Target, a plasmid stabilisation system protein from Methylomusa anaerophila: MVRYKLLIRKGALRQLESIVDYIAQDRPQVAQLQADKILDTIQLLDEFPFMGPITRDPKLAKKNYRVLPVEEYLVLYLINEDEDTVIVERILSAKQYSYYL

Starting nanobody, numbered sequentially like the target: QVQLVESGGGLVQAGGSLRLSCAASRRLSPDDFMAWFRQAPGKEREFVAKIIISFGYPTYGDSVKGRFTISRDNAEYLVYLQMDSLKPEDTAVYYCAASNDDAWLNPDGGFDYWGQGTQVTVSS

Co-folded model of the target and the binder:
């Protein structure tokens, strides 16, 4: 079985930081658990890179963007099969971006 | 530019514990990665553990899971490697590494800065 390399764009990490900061204003322990769950789920993409379906947004679907829902959030990513690499491009609120699912 | 200095290495008996420290010359960015690697004589460098600084999120190599713990301090200038249940096969030079680019979660490449290393010797 091929293990994929996992790259997280700095922009995606900053989006996750914004999510965590928002939750932590009232519930700091919940914020940490949410970050851990999102990152743990991203880690699964090294063995299961195709587990997220192609996004339902037509423009991004043409570029083979995949979406991986994690509770109230989603992870938008690409697969470079030539380099065996998963690239996490964005981490977004599922409420605001439910159209991608 | 970041300079990294490891400390805390030494001689310890099998089953013992040791804590390594890595000091960075400047405050690390919240989205930086810090990692520990090790290299025994005649072997390739092996990934030990890494941490995403902003989240305190750790990742471990299979050979050390459950025995080693990576962590950071509140000031974000220090990263620690707590090594418990040490075995003779843990004997190696341990290196601290840091990255300030896009974050690789699972290959051990992509670290821009490396320390000089600290020797850990585990006697049987």
């Amino acid at each position: 079985m091929v293990r994929y390399k996992l790259l997280i764009r700095k922009g995606a990490l900053r989006q996750l930081e914004s999510i965590v900061d928002y939750i932590a204003q009232d519930r700091p322990q919940v914020a940490q658990l949410q970050a851990d769950k999102i990152l743990d789920t991203i880690q699964l993409l090294d063995e299961f890179p195709f587990m997220g379906p192609i996004t339902r947004d037509p423009k991004l679907a043409k570029k083979n963007y995949r979406v991986l829902p994690v509770e109230e959030y989603l992870v938008l990513y690409l697969i470079n099969e030539d380099e065996d690499t998963v690239i996490v491009e964005r981490i977004l609120s599922a409420k605001q971006y439910s159209y991608y699912l | 530019q970041v300079q990294l200095v490891e400390s805390g290495g030494g001689l310890v008996q099998a089953g013992g514990s040791l804590r390594l420290s890595c000091a960075a010359s400047r405050r690390l960015s919240p989205d930086d990665f810090m990692a520990w690697f090790r290299q025994a004589p005649g072997k390739e460098r092996e990934f030990v553990a890494k941490i995403i600084i902003s989240f305190g999120y750790p990742t471990y190599g299979d050979s050390v899971k459950g025995r080693f713990t990576i962590s950071r301090d509140n000031a974000e200038y220090l990263v620690y490697l707590q090594m418990d249940s040490l075995k003779p096969e843990d004997t190696a030079v341990y290196y601290c590494a840091a990255s300030n680019d896009d974050a690789w979660l699972n290959p051990d490449g992509g670290f821009d800065y490396w320390g000089q290393g600290t020797q850990v010797t585990v006697s049987s």

The site combines a target strand (Lys5 to Ile8), the following Arg9, and helical surfaces spanning Lys10 to Val20 and Gln32 to Asp46. Initially, the binder's CDR3 lies along the strand, while CDR1 and CDR2 meet the helices. All structures are predicted, and every outcome is computed from them rather than measured. Each mutant is made from, and compared with, the best design so far: the incumbent.

## Mutant 1

Problem: How does F55K + W104F, in CDR2 and CDR3, fare?

Solution: It ranks far lower, with no reliable binding pose. Binder Phe55 lay against target Leu16, Glu17 and Leu39, and Trp104 covered target Lys5, Leu6, Leu7 and Thr85. Charge beside the leucines or a smaller ring over the strand could be responsible.

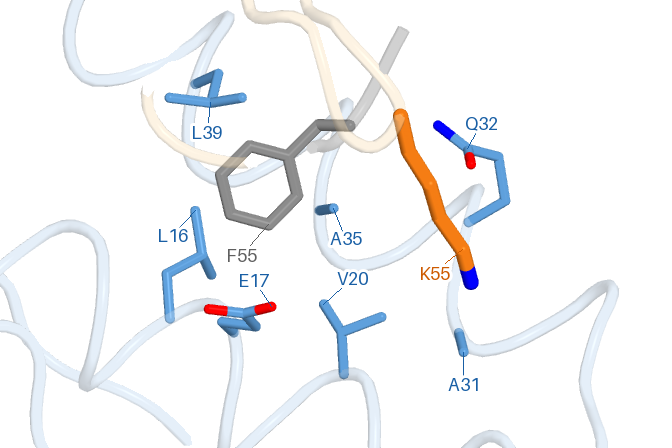
F55K laid onto the earlier pose near target Leu16, Glu17 and Leu39, with the old side chain gray, the new orange and target residues blue. In every panel, a dashed line is a polar contact in that particular model; the text counts only contacts that most of the models share.

## Mutant 2

Problem: What follows from D31R + S54G, in CDR1 and CDR2?

Solution: Predicted affinity increases, making this the incumbent. Binder Asp31 formed a salt bridge with target Arg14; Arg31 pairs with target Glu17 instead, despite lying near Arg14's like charge. Position 54 makes no steady contact either way. Binder Pro30 and Phe33 gain packing on target Glu17 and Leu13, while Ile52 and Phe55 lose target Leu39. Neither edit can be credited alone.

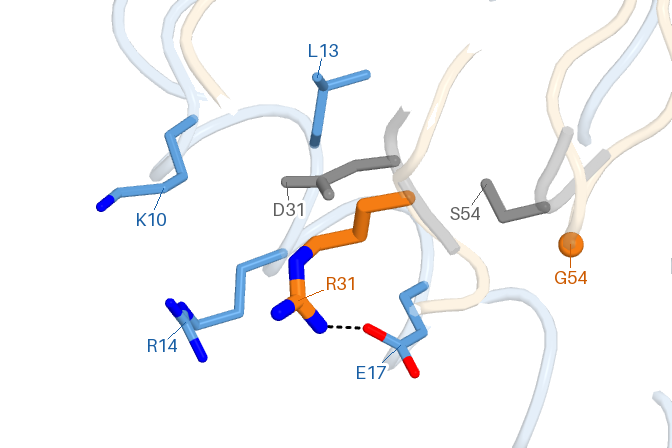
D31R + S54G, with target Lys10, Leu13, Arg14 and Glu17.

## Mutant 3

Problem: What does R31T do in CDR1?

Solution: The mutant is superior by the score and becomes the incumbent. Thr31 gives up the Glu17 salt bridge but still touches target Leu13 and Arg14, and binder Asn100 regains a backbone hydrogen bond to target Lys10. Relief of repulsion from Arg14 plausibly outweighs the lost ion pair.

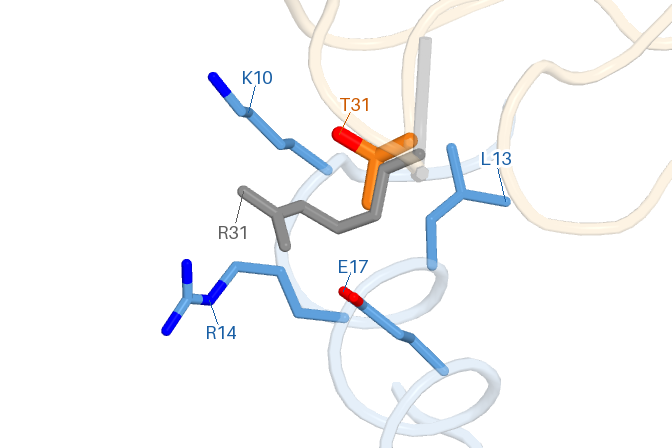
R31T, with target Leu13, Arg14 and Glu17.

## Mutant 4

Problem: How does T31I + F55S, in CDR1 and CDR2, compare?

Solution: Predicted affinity decreases sharply. Ile31 keeps threonine's contacts. Ser55 retains the backbone hydrogen bond to target Gln32 but loses phenylalanine's packing on target Leu16, Glu17 and Val20. Uncovering that largely hydrophobic patch is the likelier cause, though the edits are not separated.

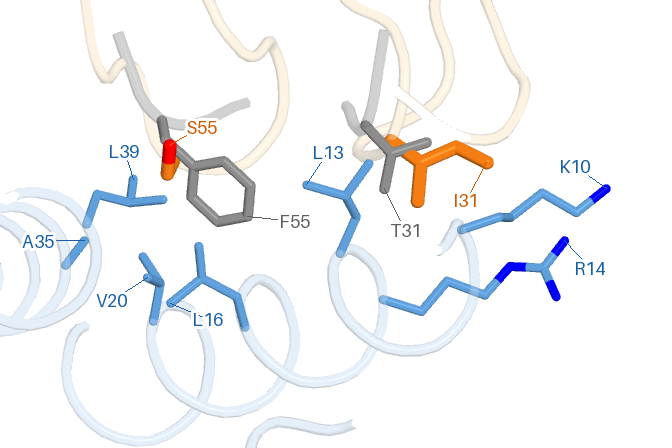
F55S + T31I, with target Leu13, Arg14, Leu16 and Val20.

## Mutant 5

Problem: Where does T31F + F33I + A103L + N106V, in CDR1 and CDR3, rank?

Solution: It is heavily disfavored by the calculation, and its placement is uncertain. Binder Thr31 and Phe33 touched target Leu13, Ala103 bonded backbone to backbone with target Ile8, and Asn106 hydrogen-bonded to the backbone of target Tyr4 and Leu6. Added bulk could crowd the interface, and valine lacks asparagine's amide, but no single cause is established.

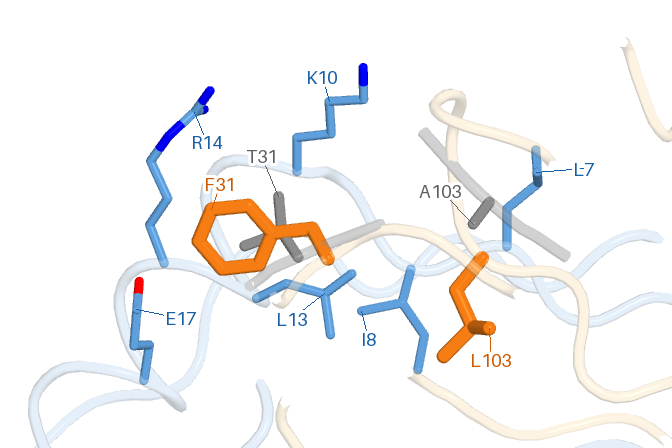
T31F + A103L, with target Ile8, Leu13 and Arg14.

## Mutant 6

Problem: What is the effect of F33W + F55Y + D102N + N106Q, across all three CDRs?

Solution: The mutant is expected to be a much weaker binder, and no dependable pose emerges. Neutralizing binder Asp102 rules out its salt bridge with target Arg9. The other edits enlarge side chains that already met target Leu13, Leu16 and Leu6, respectively. Similar-looking replacements may add up to a poor fit.

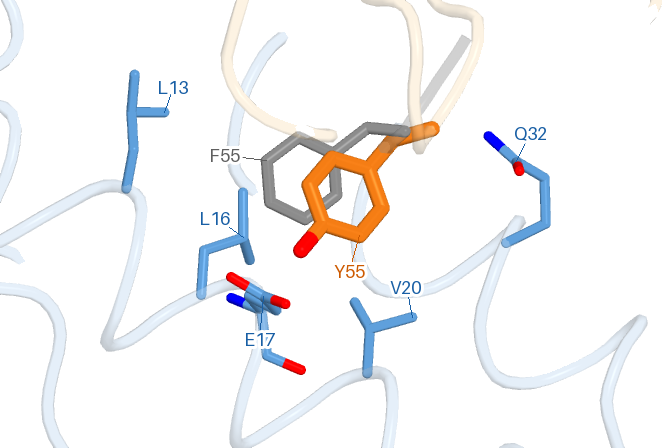
F55Y, with target Leu16, Glu17, Val20 and Gln32.

## Mutant 7

Problem: How does L105V, in CDR3, perform?

Solution: It is far inferior by the score. Like leucine, Val105 bonds to the backbone of target Leu6 and touches Leu6, Ile8 and Gln43, so the contacts do not explain the drop. Shorter, beta-branched valine may fill this hydrophobic space less completely.

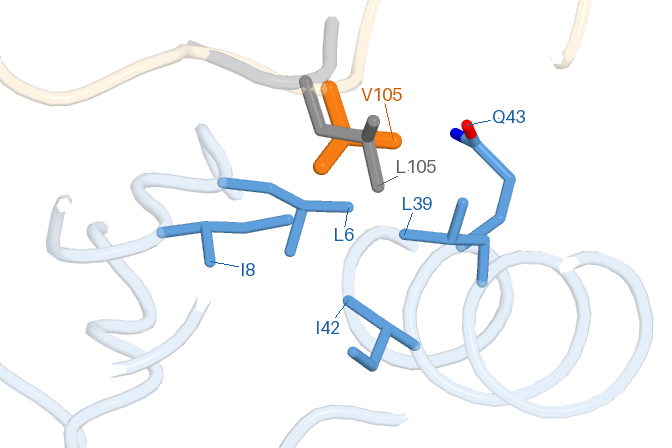
L105V, with target Leu6, Ile8, Ile42 and Gln43.

## Mutant 8

Problem: What comes of S29R + F55L + N100R + A103G, across all three CDRs?

Solution: The calculation favors it, and all four edits enter the incumbent. Leu55 preserves phenylalanine's contacts with target Leu16, Glu17, Val20 and Gln32, and Gly103 keeps the backbone bond to target Ile8. Position 29 still has no steady partner, while Arg100 only grazes target Lys10, losing asparagine's hydrogen bond. These contacts neither explain the gain nor single out an edit.

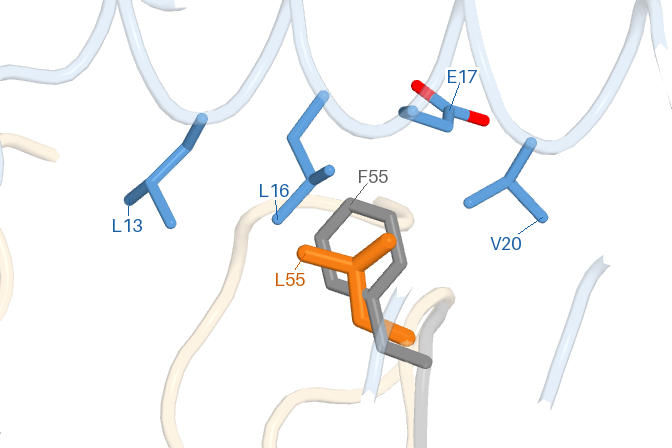
F55L, with target Leu13, Leu16, Glu17 and Val20.

## Mutant 9

Problem: What does G109E change in CDR3?

Solution: The mutant ranks much lower. Neither residue steadily touches the target, yet binder Asn106 loses its backbone pairing with target Leu6, Pro107 leaves target Lys5, and Tyr57 leaves target Asp36. Glycine may permit a loop shape that glutamate disturbs.

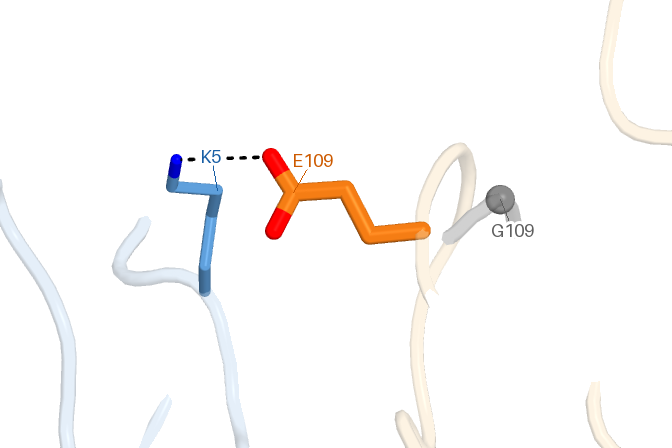
G109E, with target Lys5.

## Mutant 10

Problem: How does L55F + L105E, in CDR2 and CDR3, fare?

Solution: Predicted affinity decreases greatly, and the model cannot place the binder with confidence. Phe55 served earlier incumbents, so suspicion falls on Glu105. It would put a charge where leucine nestled among target Leu6, Ile8 and Ile42, and burying an unpaired carboxylate is costly.

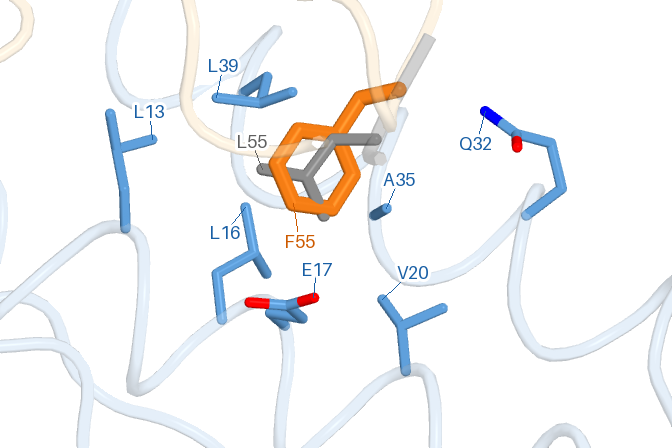
L55F, with target Leu16, Glu17 and Val20.

## Mutant 11

Problem: What happens with R100G + D101T + D102R + G103R in CDR3?

Solution: A much weaker binder is expected, with no trustworthy pose. Binder Asp101 and Asp102 formed salt bridges with target Lys10 and Arg9, respectively. Removing both acids and placing two arginines near this basic patch probably turns attraction into repulsion, although altered loop shape could contribute.

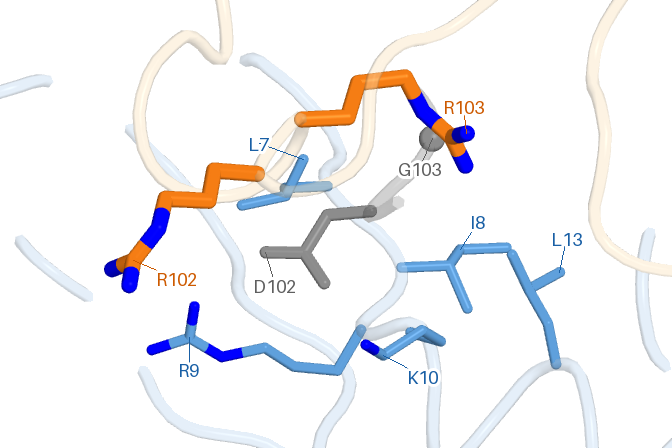
D102R + G103R laid onto the earlier pose, with target Ile8, Arg9 and Lys10.

## Mutant 12

Problem: How does P30R + L105Q, in CDR1 and CDR3, compare?

Solution: By the score, it is greatly inferior. Arg30 adds a salt bridge to target Glu17, which proline merely touched, and binder Asp32 gains one with target Lys10. However, Gln105 holds target Leu6 while losing Ile8 and Ile42, and binder Asn106 and Pro107 lose strand contacts. The new ion pairs apparently cannot offset the lost packing, though removing proline may also matter.

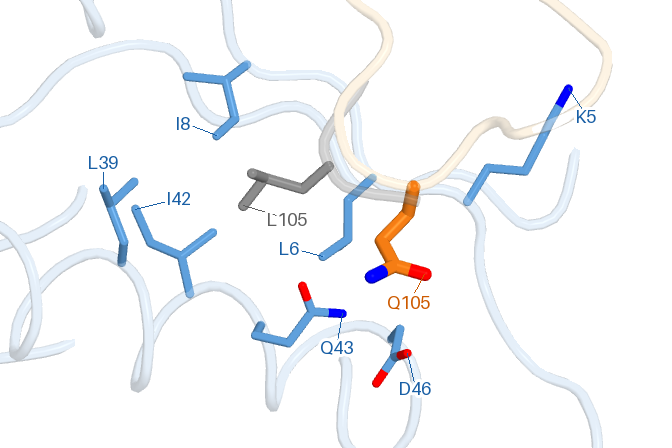
L105Q, with target Leu6, Ile8 and Ile42.

## Mutant 13

Problem: Where does R100L, in CDR3, rank?

Solution: It ranks far below the incumbent and yields no reliable pose. Binder Arg100 hardly touched target Lys10, so lost contacts offer little explanation. The position may instead influence the loop's shape.

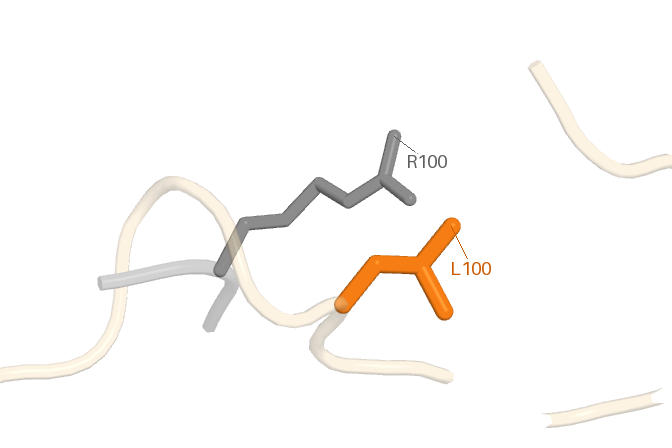
R100L, with no target residue close enough to draw.

## Mutant 14

Problem: What does R100V do at the same position?

Solution: The calculation strongly disfavors it, again leaving the pose unresolved. Asparagine and arginine both appear here in incumbents, whereas leucine and valine each fare poorly. This suggests that the loop needs a polar side chain, even with little direct target contact.

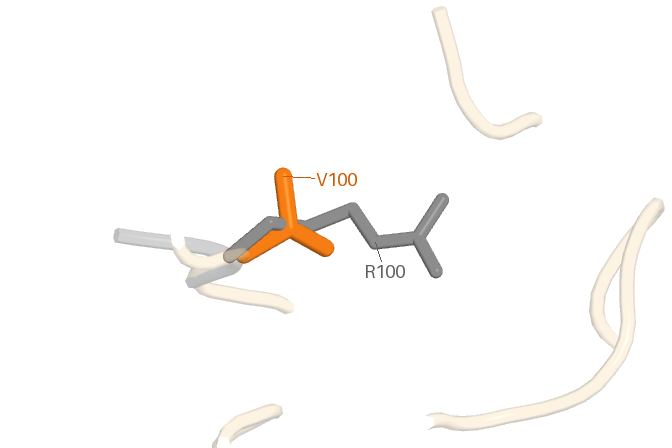
R100V laid onto the earlier pose, with no target residue close enough to draw.

## Mutant 15

Problem: How does W104Y, in CDR3, perform?

Solution: Predicted affinity decreases steeply, and no convincing pose is found. Binder Trp104 spanned target Lys5, Leu6, Leu7 and Thr85. Tyrosine's single ring probably covers too little of this surface, a reading also consistent with the phenylalanine in mutant 1.

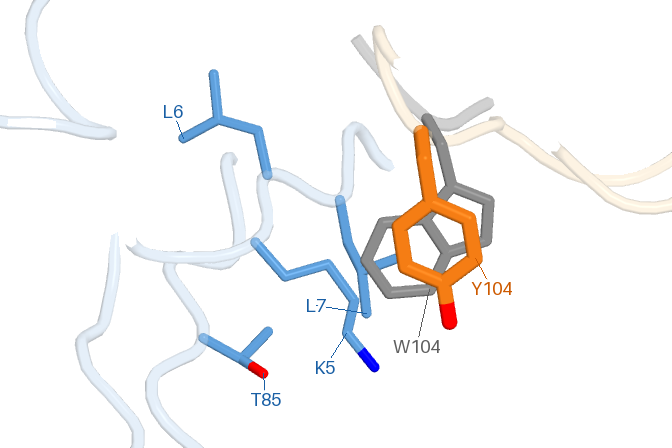
W104Y, with target Lys5, Leu6, Leu7 and Thr85.

## Mutant 16

Problem: What follows from F33T + Y57W + R100P + N106L, across all three CDRs?

Solution: The mutant ranks much lower, without a dependable placement. Binder Tyr57 lay against target Asp36, Leu39 and Asp40 and hydrogen-bonded to Asp40; tryptophan is bulkier and lacks its hydroxyl. The other edits remove the ring touching target Leu13, constrain CDR3 with proline, and delete the amide near the target's Tyr4 backbone. Any could contribute.

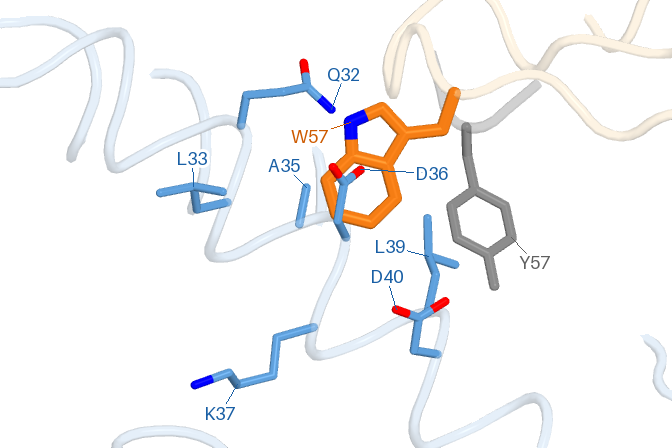
Y57W laid onto the earlier pose, with target Asp36, Leu39 and Asp40.

## The final design

Mutant 8 is the overall best, ranking far above the start with a confidently predicted interface. It carries S29R + D31T + S54G + F55L + N100R + A103G.

Final sequence: QVQLVESGGGLVQAGGSLRLSCAASRRLRPTDFMAWFRQAPGKEREFVAKIIIGLGYPTYGDSVKGRFTISRDNAEYLVYLQMDSLKPEDTAVYYCAASRDDGWLNPDGGFDYWGQGTQVTVSS

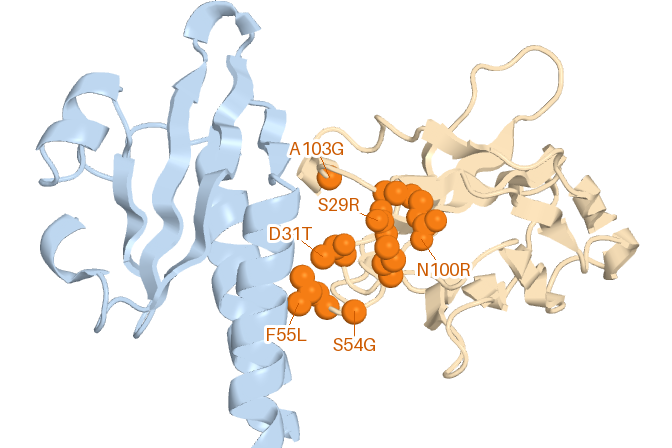
The final complex, with the target pale blue, the binder pale orange and side chains differing from the start as orange spheres.

## What this target wants

The predictions favor a CDR3 that pairs its backbone with target Leu6 and Ile8. Single edits give the clearest support for binder Trp104, a broad aromatic over the strand, and Leu105, a hydrophobic side chain reaching target Leu6, Ile8 and Ile42. They also favor Gly109 and a polar residue at binder position 100, probably for loop shape. Combined edits suggest keeping binder Asp101 and Asp102 opposite target Lys10 and Arg9, and Asn106 beside the target's backbone.

On the helices, the calculations favor small, neutral Thr31 near target Arg14, and leucine or phenylalanine at binder position 55 over target Leu16 and Val20. Binder Phe33 on target Leu13 and Tyr57 on target Asp40 complete the interface, though neither is tested alone.

The predictions argue against smaller rings at binder position 104, shorter or polar side chains at 105 and 55, aliphatic residues at 100, and positive charge facing target Arg9 and Lys10. Extra salt bridges alone do not ensure higher predicted affinity.